# Redesigning a minibinder against endo-1,4-beta-xylanase

The target was endo-1,4-beta-xylanase.

Target sequence: MTEDPEFRRERMTDPSAQLLRPIIHQWVTADVVNFEAFKLSTADKRDSNRLSIARGAATSAEQAYRDRADAVRRRCEDNGRPYIAPVGVLGLDLSEVESVEIKSPSGDSSRQPLTVWDDSMNSSRPDDHGHIDYNELPPSDKGAYTLVAKTLVARAQKNGWKYKP

Starting binder sequence: MSLSPEERLRVYRHVARVRDRVLPPLFEIANADVSLETLEAASDISDAKKDLADDALAGGRGPEESEARLDEVAARLRERIRRLR

Here is the predicted structure of the unmutated complex.
Amino acid sequence: MTEDPEFRRERMTDPSAQLLRPIIHQWVTADVVNFEAFKLSTADKRDSNRLSIARGAATSAEQAYRDRADAVRRRCEDNGRPYIAPVGVLGLDLSEVESVEIKSPSGDSSRQPLTVWDDSMNSSRPDDHGHIDYNELPPSDKGAYTLVAKTLVARAQKNGWKYKP
Amino acid sequence: MSLSPEERLRVYRHVARVRDRVLPPLFEIANADVSLETLEAASDISDAKKDLADDALAGGRGPEESEARLDEVAARLRERIRRLR
């Protein structure tokens, strides 16, 4: 069971709301951000298929970068690994996320499976936290998850770096 | 299981070597090809690569066995990438 019954969240509705995604070095090849930036990790799957973002209304791209850098540093220290800093922060507005389409199982229509949520009211979440909810994607359709991730990263990359140290 | 700091660093270096051989050609193919078959394969290889360090350090293996296991995984991933081309 991965759903916390006390977990609370509020649906984000402002189509221009900025969603910030700090980009770690492993997601970048030859200055191109790969689909992994918007792919569910094992930890995300254990977190009920929720991909973390920082809400631009609650923070800045620079602050989101610094927060991610601190978290990466702590993880590297805890695991005895060398620290490698995040590359920067990309951004999407809410409409860019919610407009992503996939084909229905029959192939005759398309749908928009992604929703975005403010989950910052939980004590387990940072004050600027939100997430993209992937649960409307069919669990067995790994290709759809990857296609969504490629679509999102392409849009975020086209918008340019919101912060790059 | 408790690896010495030198043994952990040895294993991490080998994970890095495997990643360096496998991931750039995979991402090059995945960035150029939008077929769902290729994208699903790229996701599977990405998941396998993410688990490399954790698997290499888990399960009570010594550093030599961990390196051999990493080499076997690398060979499987490179063959899968070759078939995508």
């Amino acid at each position: 069971m991965t759903e916390d019954p006390e977990f609370r969240r509020e649906r984000m509705t402002d189509p221009s709301a900025q969603l910030l995604r700090p980009i770690i070095h492993q997601w970048v090849t030859a200055d191109v951000v790969n689909f992994e930036a918007f792919k569910l990790s094992t930890a995300d799957k254990r977190d009920s298929n929720r991909l973390s973002i920082a809400r631009g209304a609650a923070t800045s791209a620079e602050q989101a970068y610094r927060d991610r850098a601190d978290a990466v540093r702590r993880r590297c220290e805890d695991n005895g690994r060398p620290y490698i800093a995040p590359v920067g922060v990309l951004g999407l507005d809410l409409s860019e996320v919610e407009s992503v389409e996939i084909k229905s199982p029959s192939g005759d229509s398309s749908r928009q499976p992604l929703t975005v949520w403010d989950d910052s009211m939980n004590s387990s979440r940072p004050d600027d936290h939100g997430h993209i909810d992937y649960n409307e994607l069919p669990p067995s359709d790994k290709g759809a998850y990857t296609l969504v991730a490629k679509t999102l990263v392409a849009r975020a990359q086209k918008n340019g770096w919101k912060y790059k140290p | 299981m408790s690896l010495s700091p030198e043994e952990r660093l040895r294993v991490y270096r080998h994970v890095a070597r495997v990643r360096d051989r496998v991931l750039p050609p995979l991402f090059e193919i995945a960035n150029a090809d939008v077929s769902l078959e290729t994208l699903e394969a790229a996701s599977d290889i990405s998941d396998a690569k993410k688990d490399l360090a954790d698997d290499a350090l888990a399960g009570g293996r010594g550093p030599e066995e961990s390196e051999a296991r990493l080499d076997e995984v690398a060979a499987r991933l490179r063959e899968r990438i070759r078939r995508l081309r």

All structures and outcomes below came from comparing predicted complexes, and none was measured.

## D44W

Asp44, on the binder's second helix, formed a salt bridge with target Lys142. With D44W, the predicted grip on the target loosened, and the starting design remained the running best.

The candidate could not be placed reliably on the target. Trading a charge pair for a bulky neutral ring was a plausible cause.

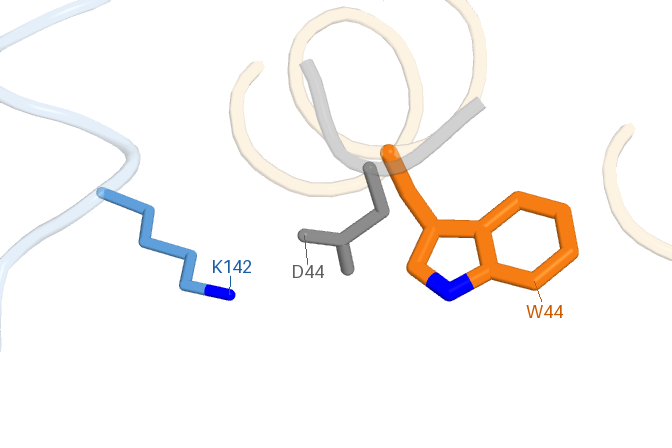
D44W beside target Lys142, with the old side chain in gray, the new one in orange and the target in blue. Here and below, any dashes link polar atoms that lie close in one sampled model; the description keeps to bonds found in a majority of the models.

## D47N

One turn along, binder Asp47 made a salt bridge with target Lys39. Predicted affinity after D47N fell sharply, and the mutation was dropped.

No dependable binding arrangement emerged. Asparagine has nearly the shape of aspartate but is neutral, which suggested that the negative charge mattered.

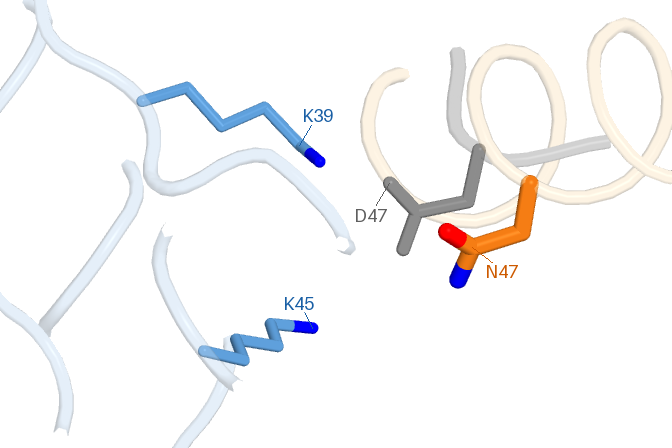
D47N laid onto the earlier design's pose, near target Lys39 and Lys45.

## F27P

Phe27, on the binder's first helix, rested against target Thr29 and Asn34. F27P was predicted to strongly disfavor complex formation and was discarded.

The binder's position became uncertain. Proline removes the aromatic surface and tends to break helices, and either could have done the damage.

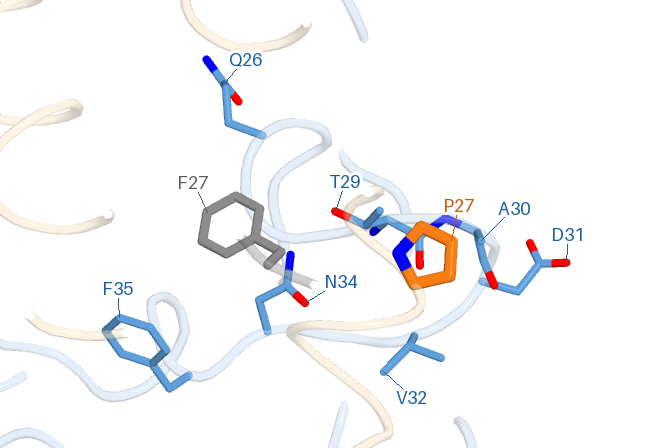
F27P laid onto the earlier design's pose, near target Thr29, Asn34 and Phe35.

## A30R + K49R

Binder Ala30, on the first helix, touched target Phe35 and hydrogen-bonded through its backbone to target Lys150. Binder Lys49, on the second, paired with target Glu36. The modelled grip of A30R + K49R weakened, so neither mutation was kept.

There was no trustworthy complex to inspect. Arginine preserved the charge at position 49 and may have crowded position 30, but the two effects could not be separated.

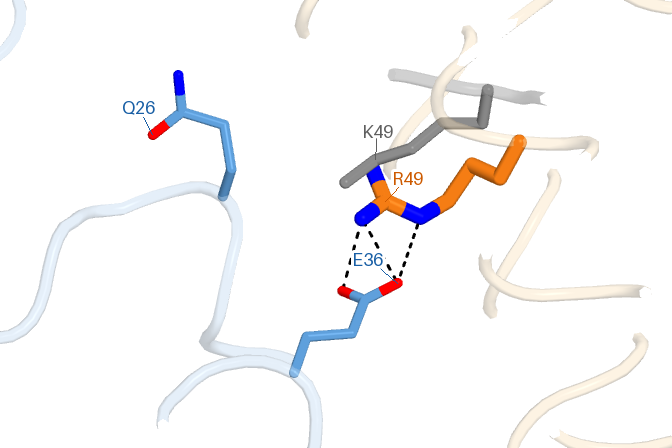
K49R with target Gln26 and Glu36.

## S43L

Ser43, on the binder's second helix, only grazed target Lys39 and Thr146. Computed affinity after S43L was greatly reduced, and serine stayed.

The candidate found no convincing placement. Perhaps serine occupied a gap too narrow or too polar for leucine.

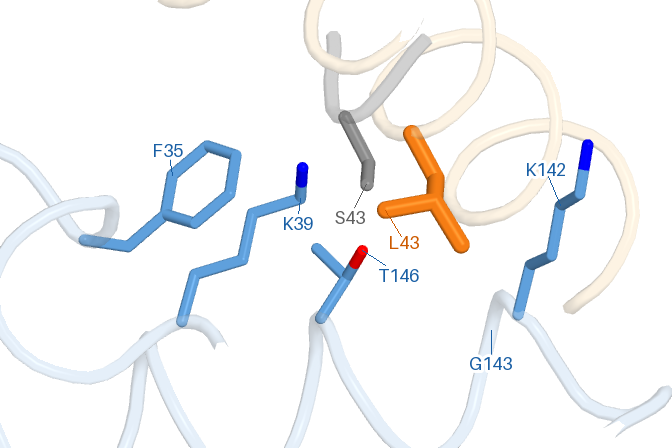
S43L among target Phe35, Lys39, Lys142 and Thr146.

## A16K + V34E + S46V + K50S

On the binder, first-helix Ala16 had no steady partner, and loop residue Val34 brushed target Lys150. On the second helix, Ser46 lay against target Phe35, Glu36 and Lys39, hydrogen-bonding to Glu36, while Lys50 skimmed target Ser41 and Thr42. Together, the four mutations were predicted to favor complex formation, and this candidate became the running best.

Binder Glu34 formed a salt bridge with target Lys150 and leaned on Leu147. Val46 kept serine's neighbors, while Ser50 now supplied a hydrogen bond to target Glu36. Lys16 just reached target His25 and Ile84, and binder Pro24 gained contact with target Thr29. The new charge pair and a greasier side chain beside target Phe35 may both have helped, though no single mutation could be credited.

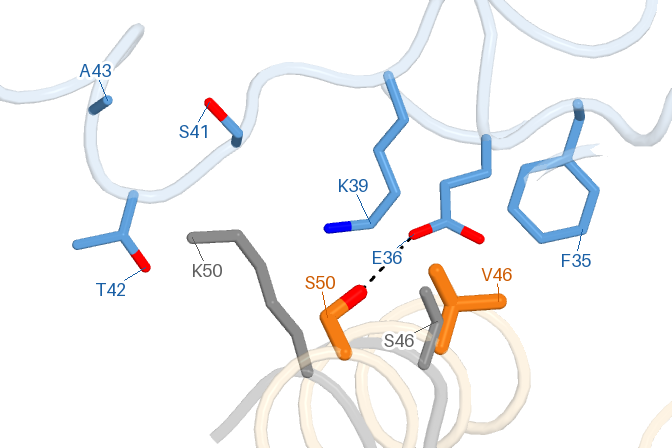
S46V + K50S with target Phe35, Glu36, Lys39, Ser41 and Thr42.

## K16T

The binder's new Lys16 made only glancing contact with target His25 and Ile84. With K16T, the predicted grip neither tightened nor loosened appreciably, so lysine was retained.

Thr16 had no consistent target contact, suggesting that this position contributed little at this stage.

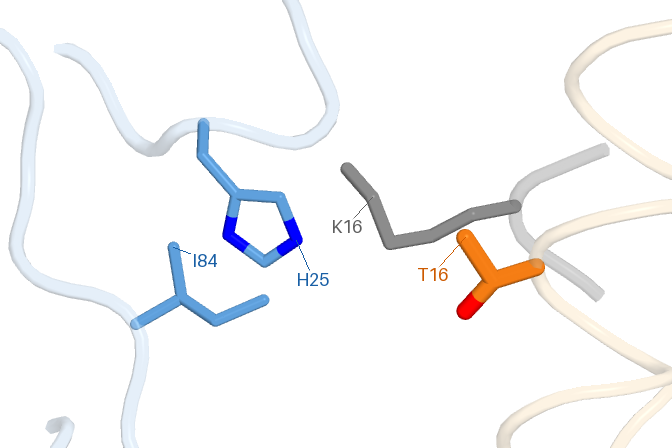
K16T near target His25 and Ile84.

## F27Y

In the running best, binder Phe27 sat against target Asn34 and Phe35. Predicted affinity after F27Y was essentially unchanged, and phenylalanine stayed.

Tyr27 preserved both contacts and added a hydrogen bond to target Glu36. The ring probably did the useful work, with the new bond perhaps only repaying the cost of taking a hydroxyl out of water.

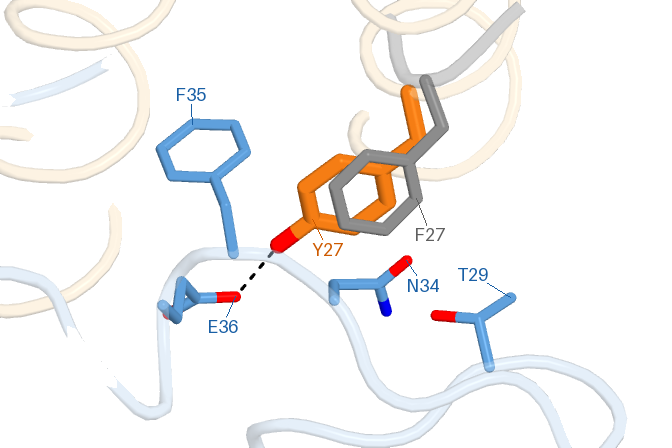
F27Y with target Thr29, Asn34, Phe35 and Glu36.

## L39S

Leu39, on the binder's second helix, nestled against target Gly143 and Thr146, and its backbone hydrogen-bonded to Thr146. L39S was computed to heavily disfavor complex formation and was rejected.

Ser39 kept those contacts, but binder Tyr12 lost touch with target Pro82, and binder Glu34 lost its salt bridge to target Lys150. Leucine's hydrophobic bulk may have seated the binder in a way that supported contacts elsewhere.

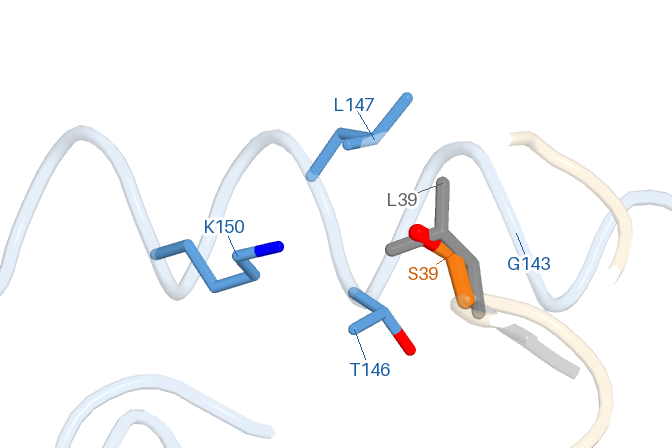
L39S with target Gly143, Thr146, Leu147 and Lys150.

## D47S

Binder Asp47 still paired with target Lys39. The modelled grip of the D47S candidate loosened markedly, and aspartate remained.

Ser47 hardly reached the lysine. Two different neutral replacements had now fared poorly, strengthening the case that the salt bridge was important.

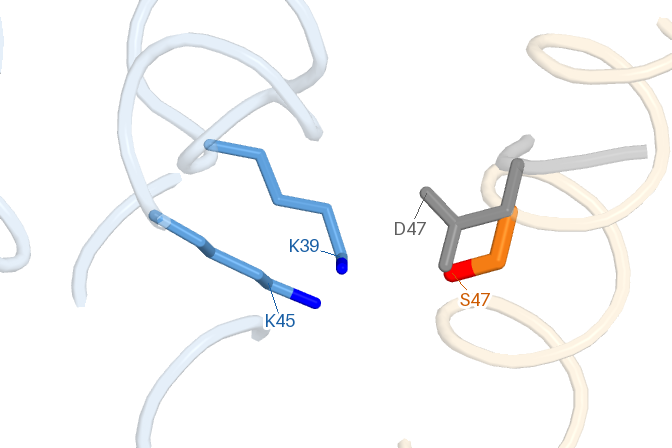
D47S near target Lys39 and Lys45.

## S43Y

Binder Ser43 lightly touched target Lys39, Lys142 and Thr146. Expected affinity after S43Y dropped steeply, leaving the running best unchanged.

As with leucine, no reliable complex was predicted. Tyrosine retains a hydroxyl, so excess size was the simplest explanation for both results.

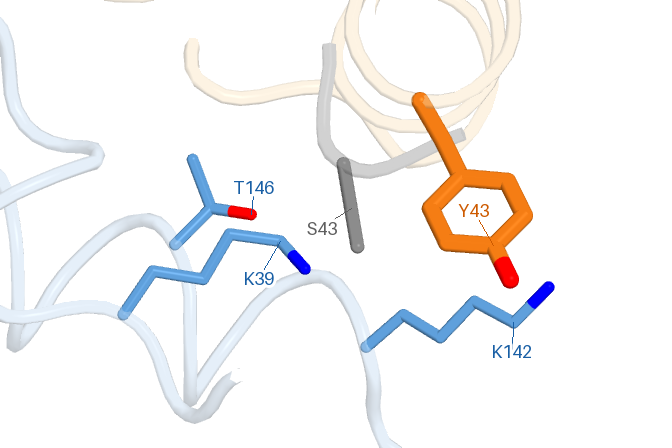
S43Y laid onto the earlier design's pose, with target Lys39, Lys142 and Thr146.

## L36R

Leu36, on the binder's second helix, made marginal contact with target Asp141. L36R was predicted to favor complex formation and joined the running best.

Arg36 formed a salt bridge with target Asp141, lay against that residue and Gly143, and hydrogen-bonded to the backbone of target Lys103. Binder Asn31 also gained a hydrogen bond to target Lys150, while binder Leu39 added contacts with target Leu147 and Lys150. A long, positive side chain apparently suited a site offering both an acid and an accessible backbone.

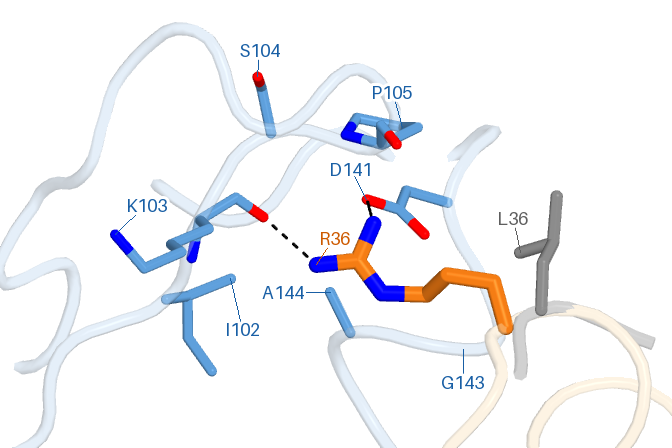
L36R with target Lys103, Asp141 and Gly143.

## F27H + R36V + L39K + S43Q

Binder Phe27 touched target Asn34 and Phe35, and Arg36 engaged target Lys103, Asp141 and Gly143. Leu39 met target Gly143, Thr146, Leu147 and Lys150, while Ser43 grazed target Lys39 and Thr146. With all four mutated, the predicted grip slackened greatly, and none of the changes was carried forward.

The binding arrangement was unresolved. Losing a salt bridge, putting a charge in leucine's place, enlarging position 43 and making the ring more polar could each have contributed.

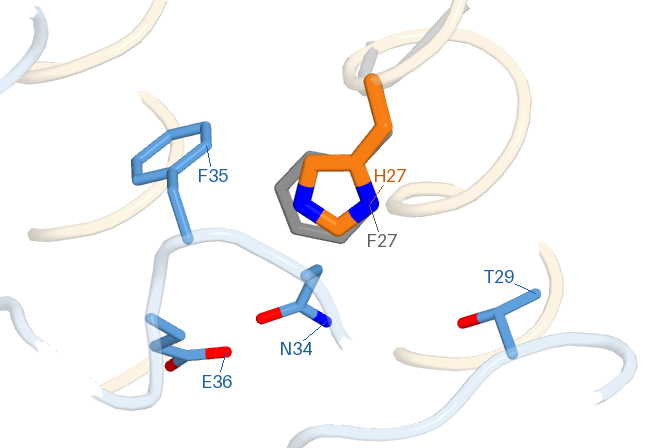
F27H with target Thr29, Asn34, Phe35 and Glu36.

## R19Q + A53M

Arg19, on the binder's first helix, brushed target His25 and Gln26, while Ala53, on the second, had no stable target contact. Computed affinity after R19Q + A53M improved, giving a new running best.

Gln19 hydrogen-bonded to the backbone of target Val28 and to Thr29, against which it also rested. Binder Lys16 and Asp20 gained hydrogen bonds to the target backbone at Val28 and Ala30, respectively. Binder Arg8 settled against target Pro82 and lost its bond to the backbone of Asn79.

The shorter, neutral glutamine may have let the helix sit closer to the target loop. Met53 still had no steady partner, but an indirect contribution could not be excluded.

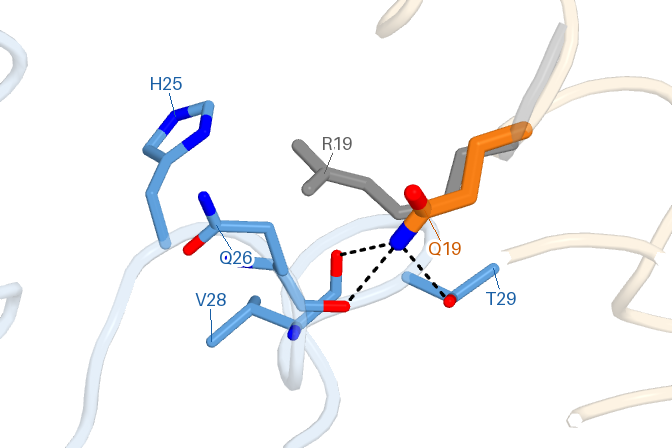
R19Q with the old binder laid onto the new pose, near target His25, Gln26, Val28 and Thr29.

## R8Q

Arg8, early in the binder's first helix, touched target Pro82 and hydrogen-bonded to the backbone of Gly80. R8Q was expected to favor complex formation and was kept.

Gln8 held the proline contact without the hydrogen bond. Binder Leu3, Tyr12 and Gln19 gained contacts with target Pro82, His25 and Gln26, respectively, while binder Leu39 lost touch with target Gly143. A snugger fit along the first helix may have outweighed those losses.

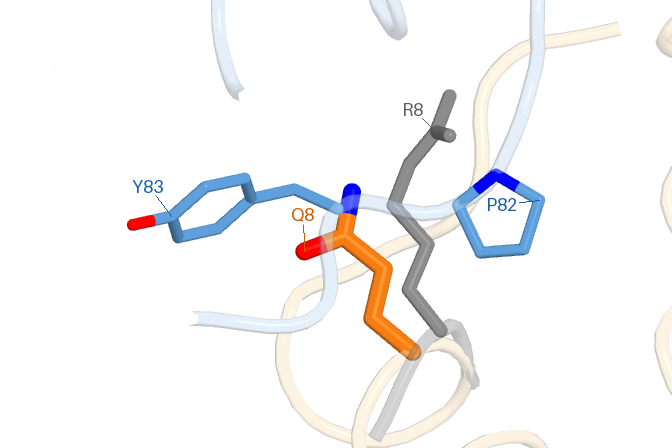
R8Q with the old binder laid onto the new pose, beside target Pro82 and Tyr83.

## L23R

Leu23, on the binder's first helix, scarcely touched target Thr29. The modelled grip of the L23R candidate loosened severely, and leucine stayed.

Arg23 made only faint contacts with target His25, Gln26, Val28 and Thr29, and the binder shifted. Its Tyr12 moved from target His25 to Pro82, Leu3 lost Pro82, and Gln19 lost a hydrogen bond to the His25 backbone. New contacts from binder Ala30 to target Phe35 and from binder Leu39 to target Gly143 evidently did not compensate. A long, charged residue without an acidic partner probably disturbed the fit.

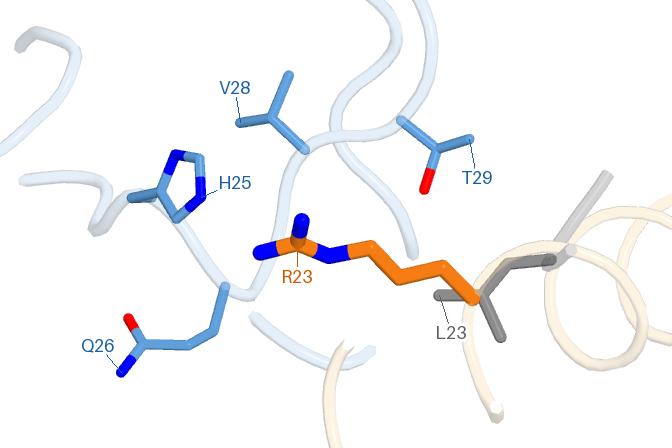
L23R with target His25, Gln26, Val28 and Thr29.

## The final design

The overall best carried R8Q + A16K + R19Q + V34E + L36R + S46V + K50S + A53M. It was predicted to bind far better than the starting design, with a confidently modelled interface.

Final sequence: MSLSPEEQLRVYRHVKRVQDRVLPPLFEIANADESRETLEAASDIVDAKSDLMDDALAGGRGPEESEARLDEVAARLRERIRRLR

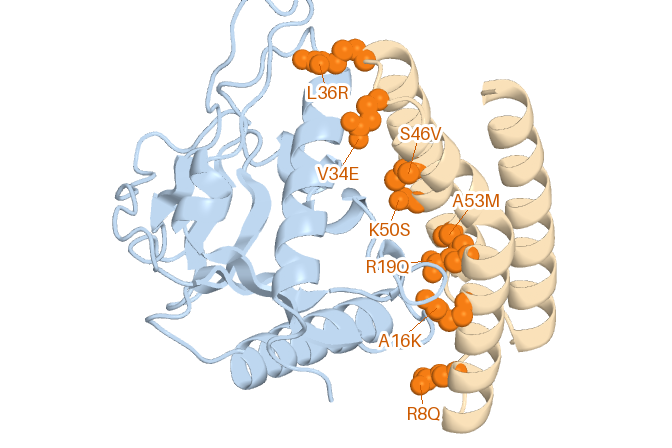
The whole final complex, with the target in pale blue, the binder in pale orange and the side chains that differ from the start as orange spheres.

## What this target wants from a binder

Along the binder's second helix and the loop before it, the predictions favored complementary charges: Asp47 facing target Lys39, Arg36 facing target Asp141, and Glu34 facing target Lys150. Binder Lys49 and Asp54 also paired with target Glu36 and Arg81, though neither was tested alone. Aspartate was preferred to tryptophan at binder position 44, even though its salt bridge was absent from the final interface.

They also favored hydrophobic packing, with Leu39 against target Thr146, Leu147 and Lys150, and phenylalanine or tyrosine at position 27 against target Asn34 and Phe35. Binder Val46 shared the Phe35 patch. On the first helix, the best design used glutamine at position 8 beside target Pro82, while Lys16, Gln19 and Asp20 hydrogen-bonded to the target backbone between His25 and Ala30.

The predictions argued against neutralizing binder Asp47, shrinking Leu39 to serine, and placing proline at position 27 or arginine at 23. They also favored keeping position 43 small: its serine ended up hydrogen-bonded to target Lys39, and its initially light contacts did not mean there was room to spare.